# Nanobody mutants against a Flavobacterium psychrophilum T9SS sorting domain

The nanobody covered a face of β-strands and an adjoining loop on its target, the T9SS type A sorting domain-containing protein of Flavobacterium psychrophilum. All structures and outcomes here came from a prediction model, and none was tested experimentally.

Target sequence: MVQVTDSHIYLNKPISEIDITIFDTFGKLIYQTKTDGKDLELSIPNLASGLYIVKLNSKEQTETLKFLEQ

Starting nanobody (VHH): QVQLQESGGGLVQAGGSLRLSCAASGQTSIIDLMGWFRQAPGKEREFVALIDRDSGTTYYADSVQGRFTISRDNAETTVYLQMNSLKPEDTAVYYCAALRLLDDPLAPLYLYWGQGTQVTVSS

Structure prediction before any mutation:
């Protein structure tokens, strides 16, 4: 499970190398980062209020999350 | 590929209600989220409400939460926006939007827009 809150992304378990990409609803790239899967908490820039699309891509799978920043 | 047709805009007094409709046609199976954005004069277009076609989950901007309700028909090709307790600051052109989320991890989403319908809320 992956959670995004308070300018951080929280991974609930170690995952192999993962690319994390955040887009707004217009498709604009807001943030992109990569981790080796050992960090369970990642800092992201403060997001304006709105809906965002987060893509998590690894060798094993791709996951897409929608989250509402308030 | 996808065509969107809005209807239901108009002039209403503050505190009133309006219902917008948007019908999607064409390759509607590729749509992941559908809903509404708005643009007031001199401002950037902004998110209002979206519904996820797979889950039915609804998302609302803070400024409309509790006053607007997005819904869809059984065929899931038409979405509605019920706008209650309207305020003058809700005055804008309301655009229907369809979002296609791409599988490519580097690609953004794809947006389809309607032509817009004017909503004017007088005090």
């Amino acid at each position: 499970m992956v959670q995004v809150t308070d300018s951080h992304i929280y991974l609930n378990k170690p995952i192999s190398e993962i690319d994390i990409t955040i887009f707004d609803t217009f498709g604009k790239l807001i943030y992109q980062t990569k981790t080796d899967g050992k960090d369970l908490e990642l800092s992201i820039p403060n997001l304006a209020s709105g809906l965002y699309i987060v893509k998590l891509n690894s060798k094993e799978q791709t996951e897409t999350l929608k989250f509402l920043e308030q | 590929q996808v065509q969107l047709q809005e209807s239901g805009g108009g002039l209403v007094q503050a505190g009133g209600s309006l219902r917008l409709s948007c019908a999607a046609s064409g390759q509607t199976s590729i749509i992941d989220l559908m809903g509404w954005f708005r643009q007031a004069p001199g401002k950037e277009r902004e998110f209002v409400a979206l519904i996820d076609r797979d889950s039915g989950t609804t998302y609302y901007a803070d400024s409309v939460q509790g006053r607007f309700t997005i819904s869809r028909d059984n065929a899931e090709t038409t979405v509605y926006l019920q706008m209650n307790s309207l305020k003058p600051e809700d005055t804008a052109v309301y655009y229907c939007a369809a979002l296609r989320l791409l599988d490519d991890p580097l690609a953004p989403l794809y947006l389809y827009w309607g032509q817009g319908t004017q909503v004017t809320v007088s005090s």

Numbering is sequential along each chain, without an antibody numbering scheme. The covered strands included target Phe23, Leu51, Ile53, Lys55 and Lys66, and the loop ran through Thr25, Phe26 and Gly27. All mutations were in the nanobody. Each mutant was made from, and compared with, the baseline: the best design up to that point.

## 1. L111Y

Leu111 in CDR3 rested against target Phe26. Tyrosine was predicted to impair binding severely, and the model could not place the mutant reliably. A larger, rigid ring with a polar hydroxyl may have fitted poorly beside that phenylalanine.

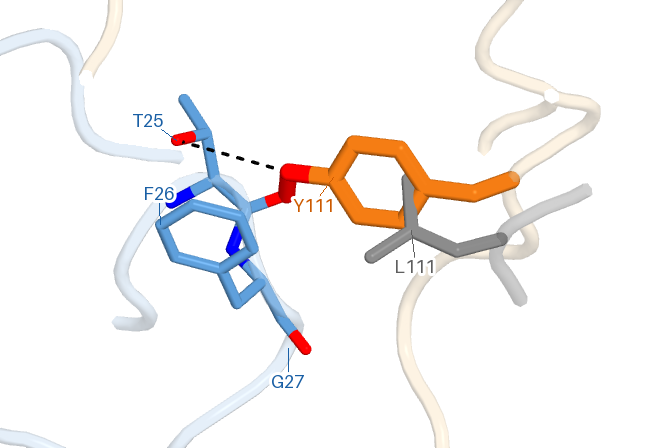
L111Y with target Thr25, Phe26 and Gly27; close-ups show the old side chain in gray, the new one in orange and target residues in blue. Here and below, any dashes link polar atoms that lie close in one sampled model; the text goes by what most predictions agree on, which may be fewer bonds.

## 2. D103E

Asp103 in CDR3 only grazed target Lys55. With glutamate, predicted affinity was essentially unchanged, and the baseline stayed. The longer acid brushed target Lys55 and Thr62 without forming a salt bridge. Elsewhere, framework Asp62 lost its hydrogen bond to target Gln70.

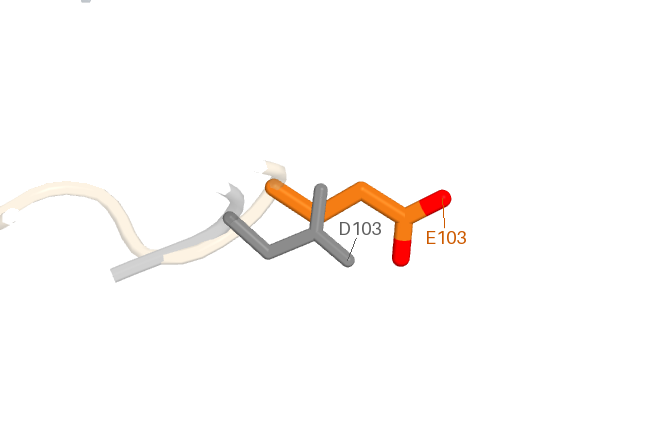
D103E, with no target residue near enough to draw.

## 3. P105Y + L109W

In CDR3, Pro105 lightly touched target Thr21, Phe23, Lys55 and Asn57, while Leu109 lay against target Thr25 and Gly27. The double mutant was less likely to bind, by the model, and had no dependable pose. Tryptophan could have crowded the target loop, or losing proline could have loosened CDR3.

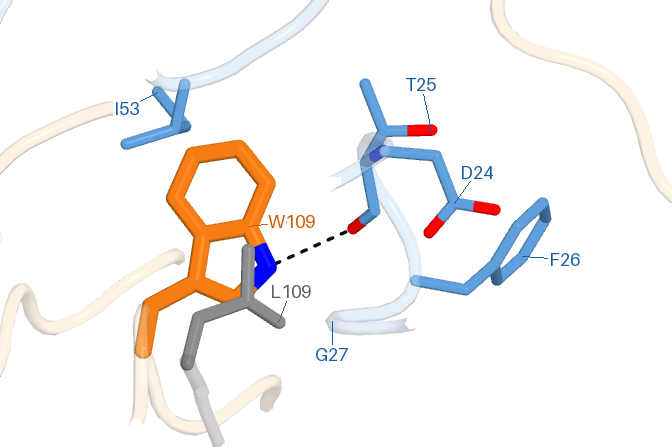
L109W with target Asp24, Thr25, Phe26, Gly27 and Ile53.

## 4. L50N

Leu50 in CDR2 made marginal contact with target Thr25 and Leu51. Predicted affinity was lower with asparagine. No trustworthy complex emerged, and such light contacts hardly explained the loss. Leucine may have supported neighbouring nanobody side chains in a way a polar amide could not.

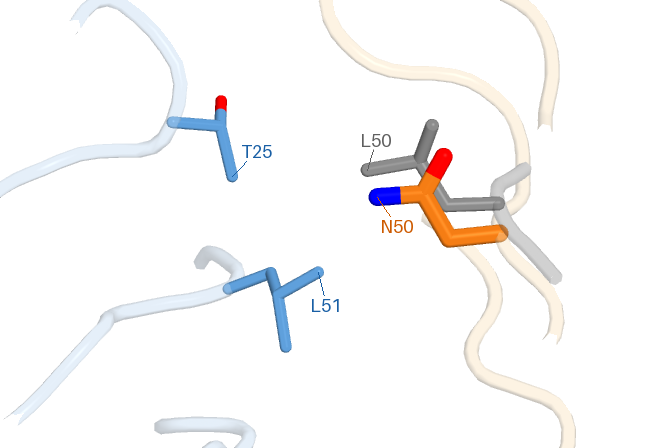
L50N with target Thr25 and Leu51.

## 5. P108L

Pro108 in CDR3 sat against target Phe23 and Gly27. The leucine mutant was far less likely to bind, by the model, which found no convincing placement. Leucine kept the hydrophobic character, so proline's compact shape or its restraint on the backbone probably mattered.

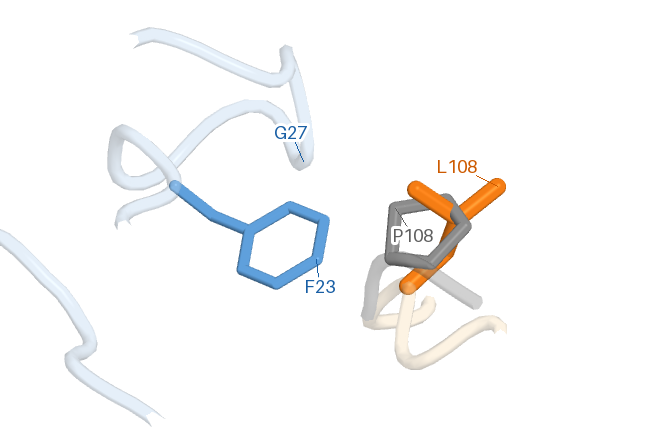
P108L with target Phe23 and Gly27.

## 6. L101Q + L102Y

Within CDR3, Leu101 contacted target Ile53, and the Leu102 backbone hydrogen-bonded to target Lys55. Together the mutations were predicted to impair binding greatly, leaving the pose uncertain. A polar glutamine against isoleucine was a plausible cause, although the tyrosine could also have contributed.

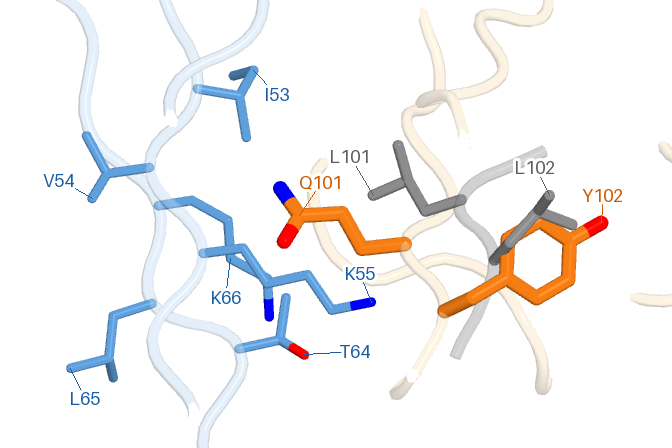
L101Q + L102Y with target Ile53, Lys55, Thr64 and Lys66.

## 7. L99F + P108R

Leu99 in CDR3 leaned on target Thr25, and Pro108 on target Phe23 and Gly27. Predicted affinity was much lower for this pair, and the model settled on no reliable complex. As with P108L, removing the proline may have been enough, so the effect of Phe99 remained unknown.

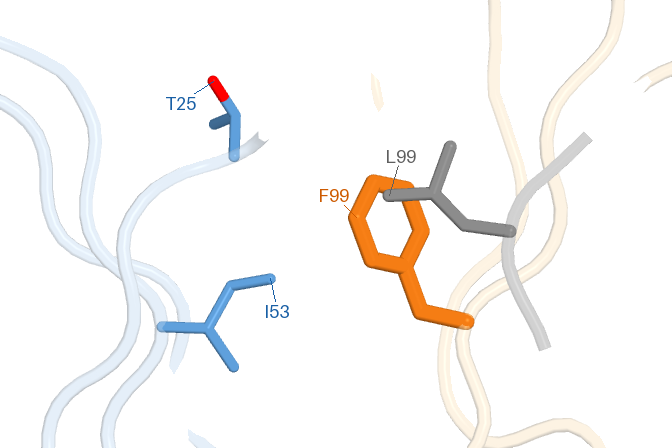
L99F with target Thr25 and Ile53.

## 8. D103N

This mutation removed the charge of Asp103, which skimmed target Lys55. The model rated the mutant about as likely to bind as the baseline, which was retained. Asparagine kept the same faint contact, suggesting that the charge had contributed little.

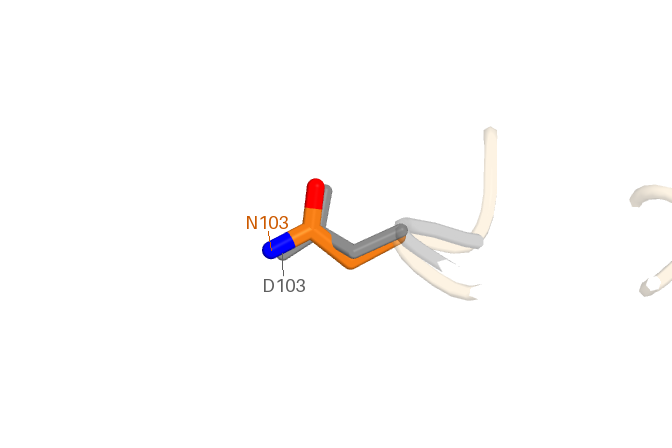
D103N, with no target residue within drawing range.

## 9. Y59Q + L102E

Tyr59 in CDR2 lay across target Leu51 and Lys66, while Leu102 bonded to target Lys55 through its backbone. The combination was predicted to impair binding heavily and gave no credible pose. Glutamine may have failed to replace the ring's broad nonpolar surface, but its effect could not be separated from the glutamate's.

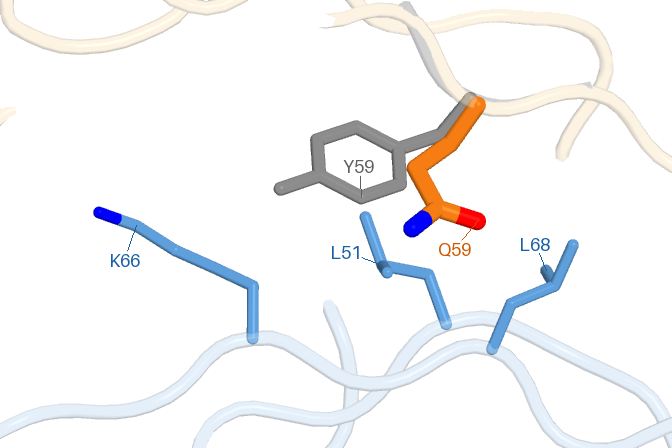
Y59Q, with the mutant laid onto the earlier design's pose, beside target Leu51, Lys66 and Leu68.

## 10. L109P

Leu109 pressed against target Thr25 and Gly27. Proline was predicted to improve binding, and this mutant became the baseline.

Pro109 met target Phe23 and Gly27, and nanobody Leu111 gained contact with target Thr25. Framework Asp62 lost its hydrogen bond to target Gln70. Glycine has no side chain, so its surroundings can suit a compact ring that comes close. Consecutive prolines at 108 and 109 may also have held CDR3 in a suitable shape.

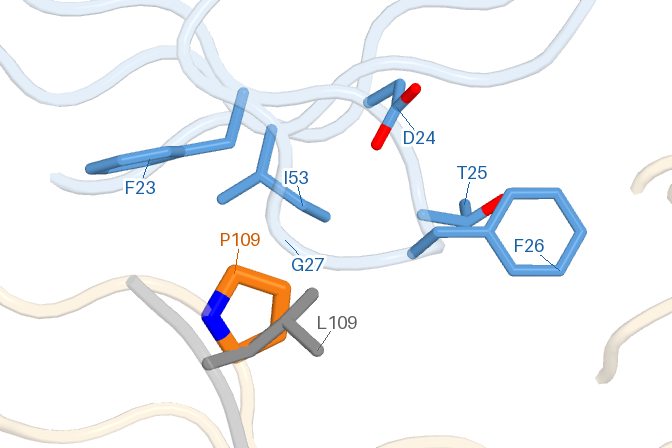
L109P with target Phe23, Thr25, Phe26, Gly27 and Ile53.

## 11. L102P

Leu102 engaged target Lys55 through a backbone hydrogen bond. Proline left predicted affinity about level and was not adopted here. The bond survived. Proline has no backbone NH to donate, so the bond presumably used the carbonyl oxygen.

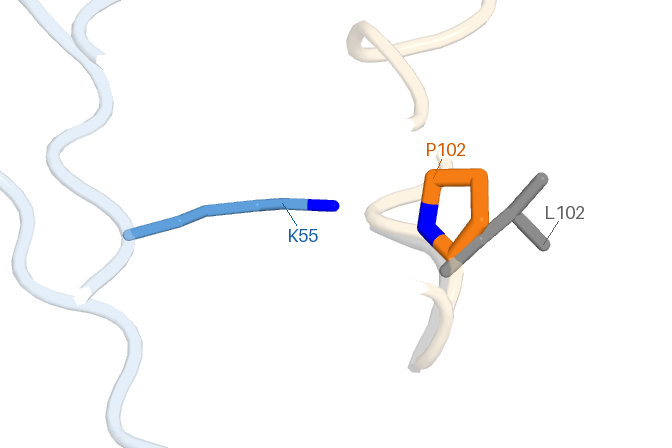
L102P with target Lys55.

## 12. D103E

In the Pro109 baseline, Asp103 just reached target Thr62. Glutamate was predicted neither to improve nor to impair binding, and was set aside. It made the same glancing contact, as expected at the edge of an interface.

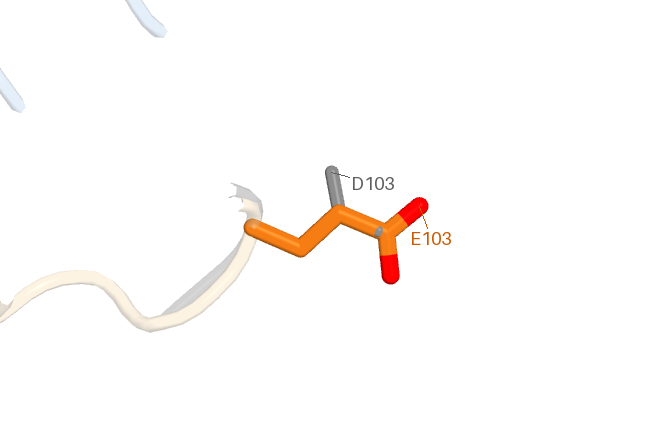
D103E, with no target residue close enough to show.

## 13. L106R

Leu106 in CDR3 brushed target Thr21, Phe23 and Gln32. By the model, the arginine mutant was no more or less likely to bind, so leucine stayed. Arg106 did form a salt bridge with target Asp19. Exposed ion pairs often gain little, because both partners give up water and freedom of movement.

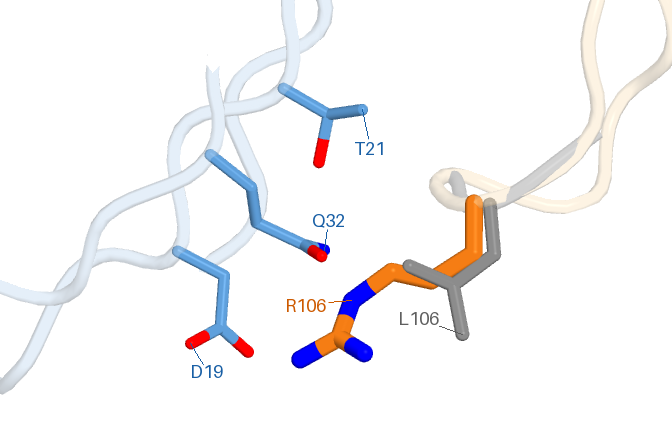
L106R with target Asp19, Thr21 and Gln32.

## 14. L102G

This mutation removed the side chain of Leu102, whose backbone bonded to target Lys55. Predicted affinity hardly moved, and the baseline held.

Gly102 only grazed target Lys55, but nanobody Leu101 took over the backbone bond, and Pro109 reached target Ile53. Nanobody Leu33, Arg45 and Leu50 lost contact with target Lys66, Phe26 and Leu51, respectively. These shifts may have offset one another, and the leucine side chain appeared dispensable.

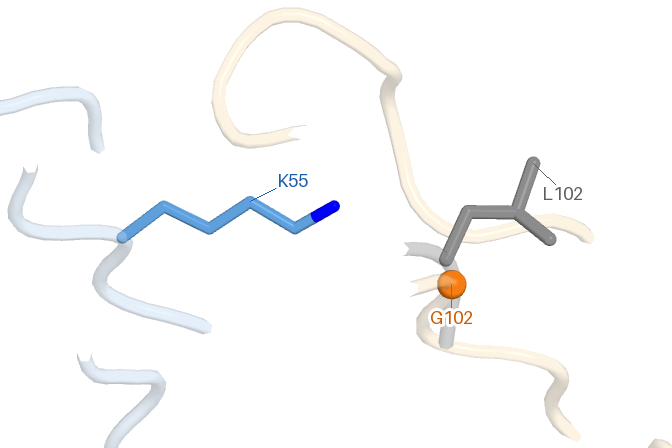
L102G with target Lys55.

## 15. D103S

Asp103, in slight contact with target Thr62, was shortened to serine. No real change in binding was predicted, and the mutation was dropped. Serine touched the same threonine just as lightly. Neither length nor charge seemed to matter among the polar residues tried here.

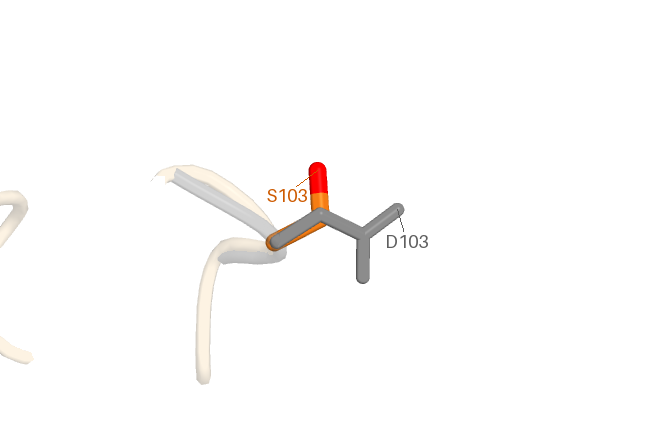
D103S, with no target residue in range to draw.

## 16. L106K

Leu106 lay loosely near target Thr21, Phe23 and Gln32. With lysine, predicted affinity matched the baseline, which was kept. Lys106 skimmed those residues and target Asp19 without a salt bridge. As with arginine, a positive charge near that acid was apparently not enough.

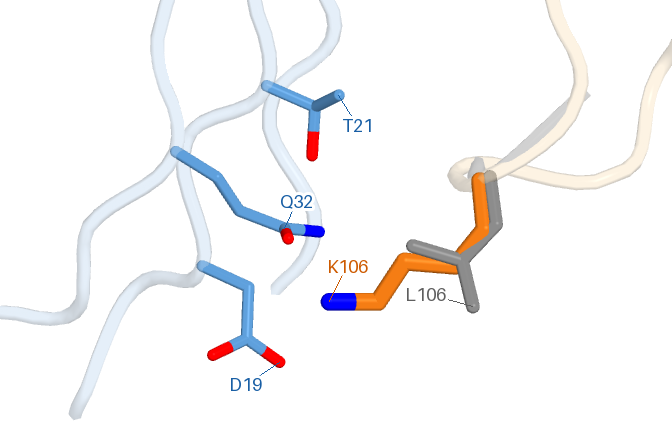
L106K with target Asp19, Thr21 and Gln32.

## 17. A107M + P109L

Ala107 in CDR3 made a backbone hydrogen bond to target Lys55, and Pro109 rested on target Phe23 and Gly27. This mutant was less likely to bind, by the model, and was discarded.

Met107 had no stable target contact, while Leu109 lay against target Thr25, Phe26 and Gly27. Nanobody Asp104 lost its backbone bond to target Lys55, and Leu99 and Pro105 separated from target Thr25 and Asn57, respectively. CDR3 had apparently shifted. Undoing L109P could account for the decline, so methionine's share was unclear.

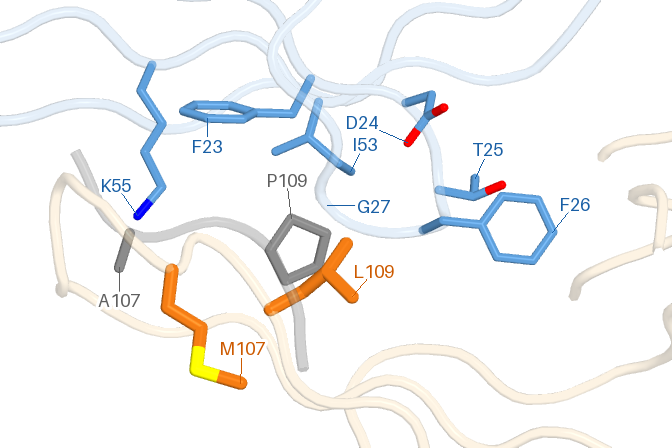
A107M + P109L with target Phe23, Thr25, Gly27, Ile53 and Lys55.

## 18. L101V + L102P

Leu101 touched target Ile53, and Leu102 held a backbone bond to target Lys55. Predicted affinity was higher for the pair, and both mutations entered the baseline.

Val101 and Pro102 preserved those interactions, and Pro109 gained contact with target Ile53. Framework Phe37, Arg45 and Phe47 lost contact with target Thr25, Phe26 and Leu51, respectively. Since L102P alone had been neutral, the gain pointed to valine or to the combination. A shorter hydrophobic side chain beside a rigid proline may have seated CDR3 more snugly around the isoleucine.

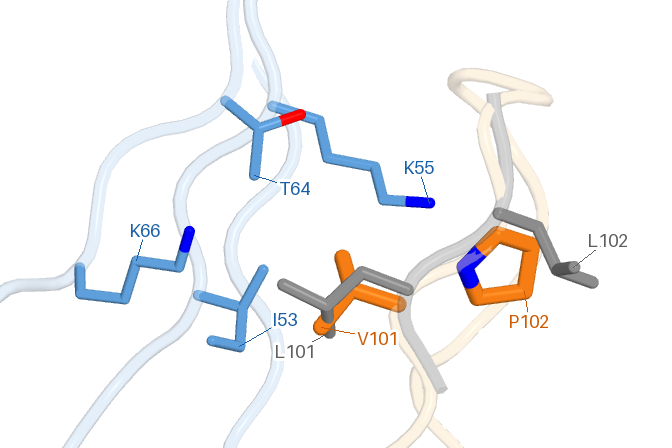
L101V + L102P with target Ile53, Lys55, Thr64 and Lys66.

## 19. L106Y

Leu106 still made only light contact with target Thr21, Phe23 and Gln32. Tyrosine was predicted to improve binding and was carried forward.

Tyr106 lay against target Asp19 and Asn57 and hydrogen-bonded to both. A rigid ring tipped with a hydroxyl may have suited this polar patch better than nonpolar leucine or flexible arginine and lysine, although the charged pair had been tried on an earlier baseline.

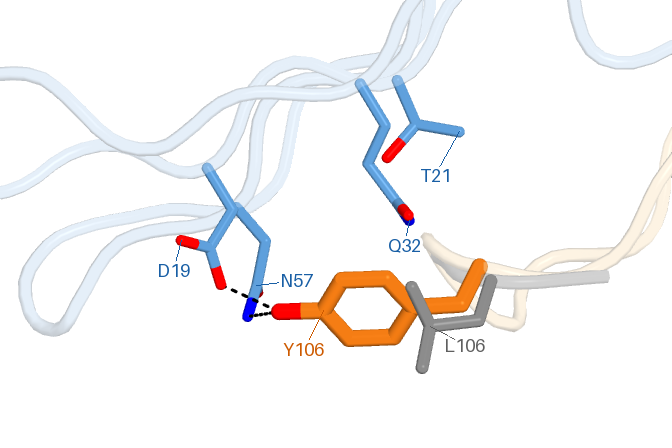
L106Y with target Asp19, Thr21, Gln32 and Asn57.

## What the predictions favored

The best design carried L101V + L102P + L106Y + L109P, all in CDR3. Its predicted affinity was much higher than the starting nanobody's, and the model was moderately confident of its interface.

Final nanobody: QVQLQESGGGLVQAGGSLRLSCAASGQTSIIDLMGWFRQAPGKEREFVALIDRDSGTTYYADSVQGRFTISRDNAETTVYLQMNSLKPEDTAVYYCAALRVPDDPYAPPYLYWGQGTQVTVSS

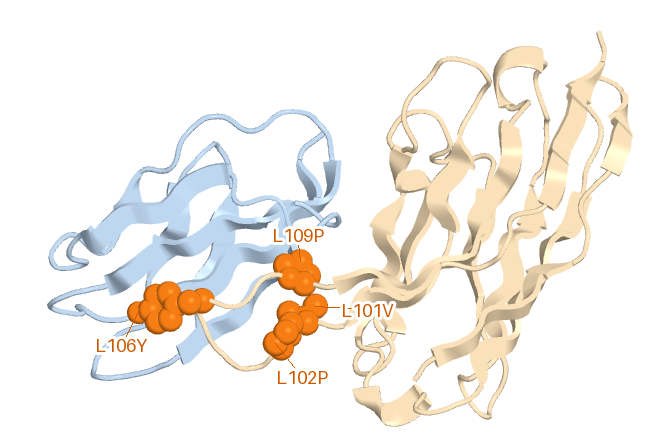
The final complex, with the target in pale blue, the nanobody in pale orange and side chains that differ from the start as orange spheres.

The predictions favored compact, nonpolar residues around target Phe23, Gly27 and Ile53, supplied by nanobody Val101, Pro108 and Pro109. Target Thr25 and Phe26 were covered by nanobody Leu99, Leu111, Phe37 and Trp113. Nanobody Leu33, Phe47 and Tyr59 covered target Leu51, Lys66 and Leu68, and Asp52 formed a salt bridge with that lysine. Of these positions, 33, 37, 47, 52 and 113 were never varied.

Target Lys55 was held by backbone hydrogen bonds from nanobody positions 102, 104 and 107, so loop shape probably mattered there more than side-chain chemistry. Target Asp19 and Asn57 were best served by tyrosine at 106, where positive charge brought no predicted gain. Position 103 accepted every polar residue tried.

The predictions argued against replacing Pro108, putting tyrosine at 111 or putting asparagine at 50. They also cautioned against glutamine at 59 or 101 and larger side chains at 99, 105, 107 or 109, though those warnings came from double mutants.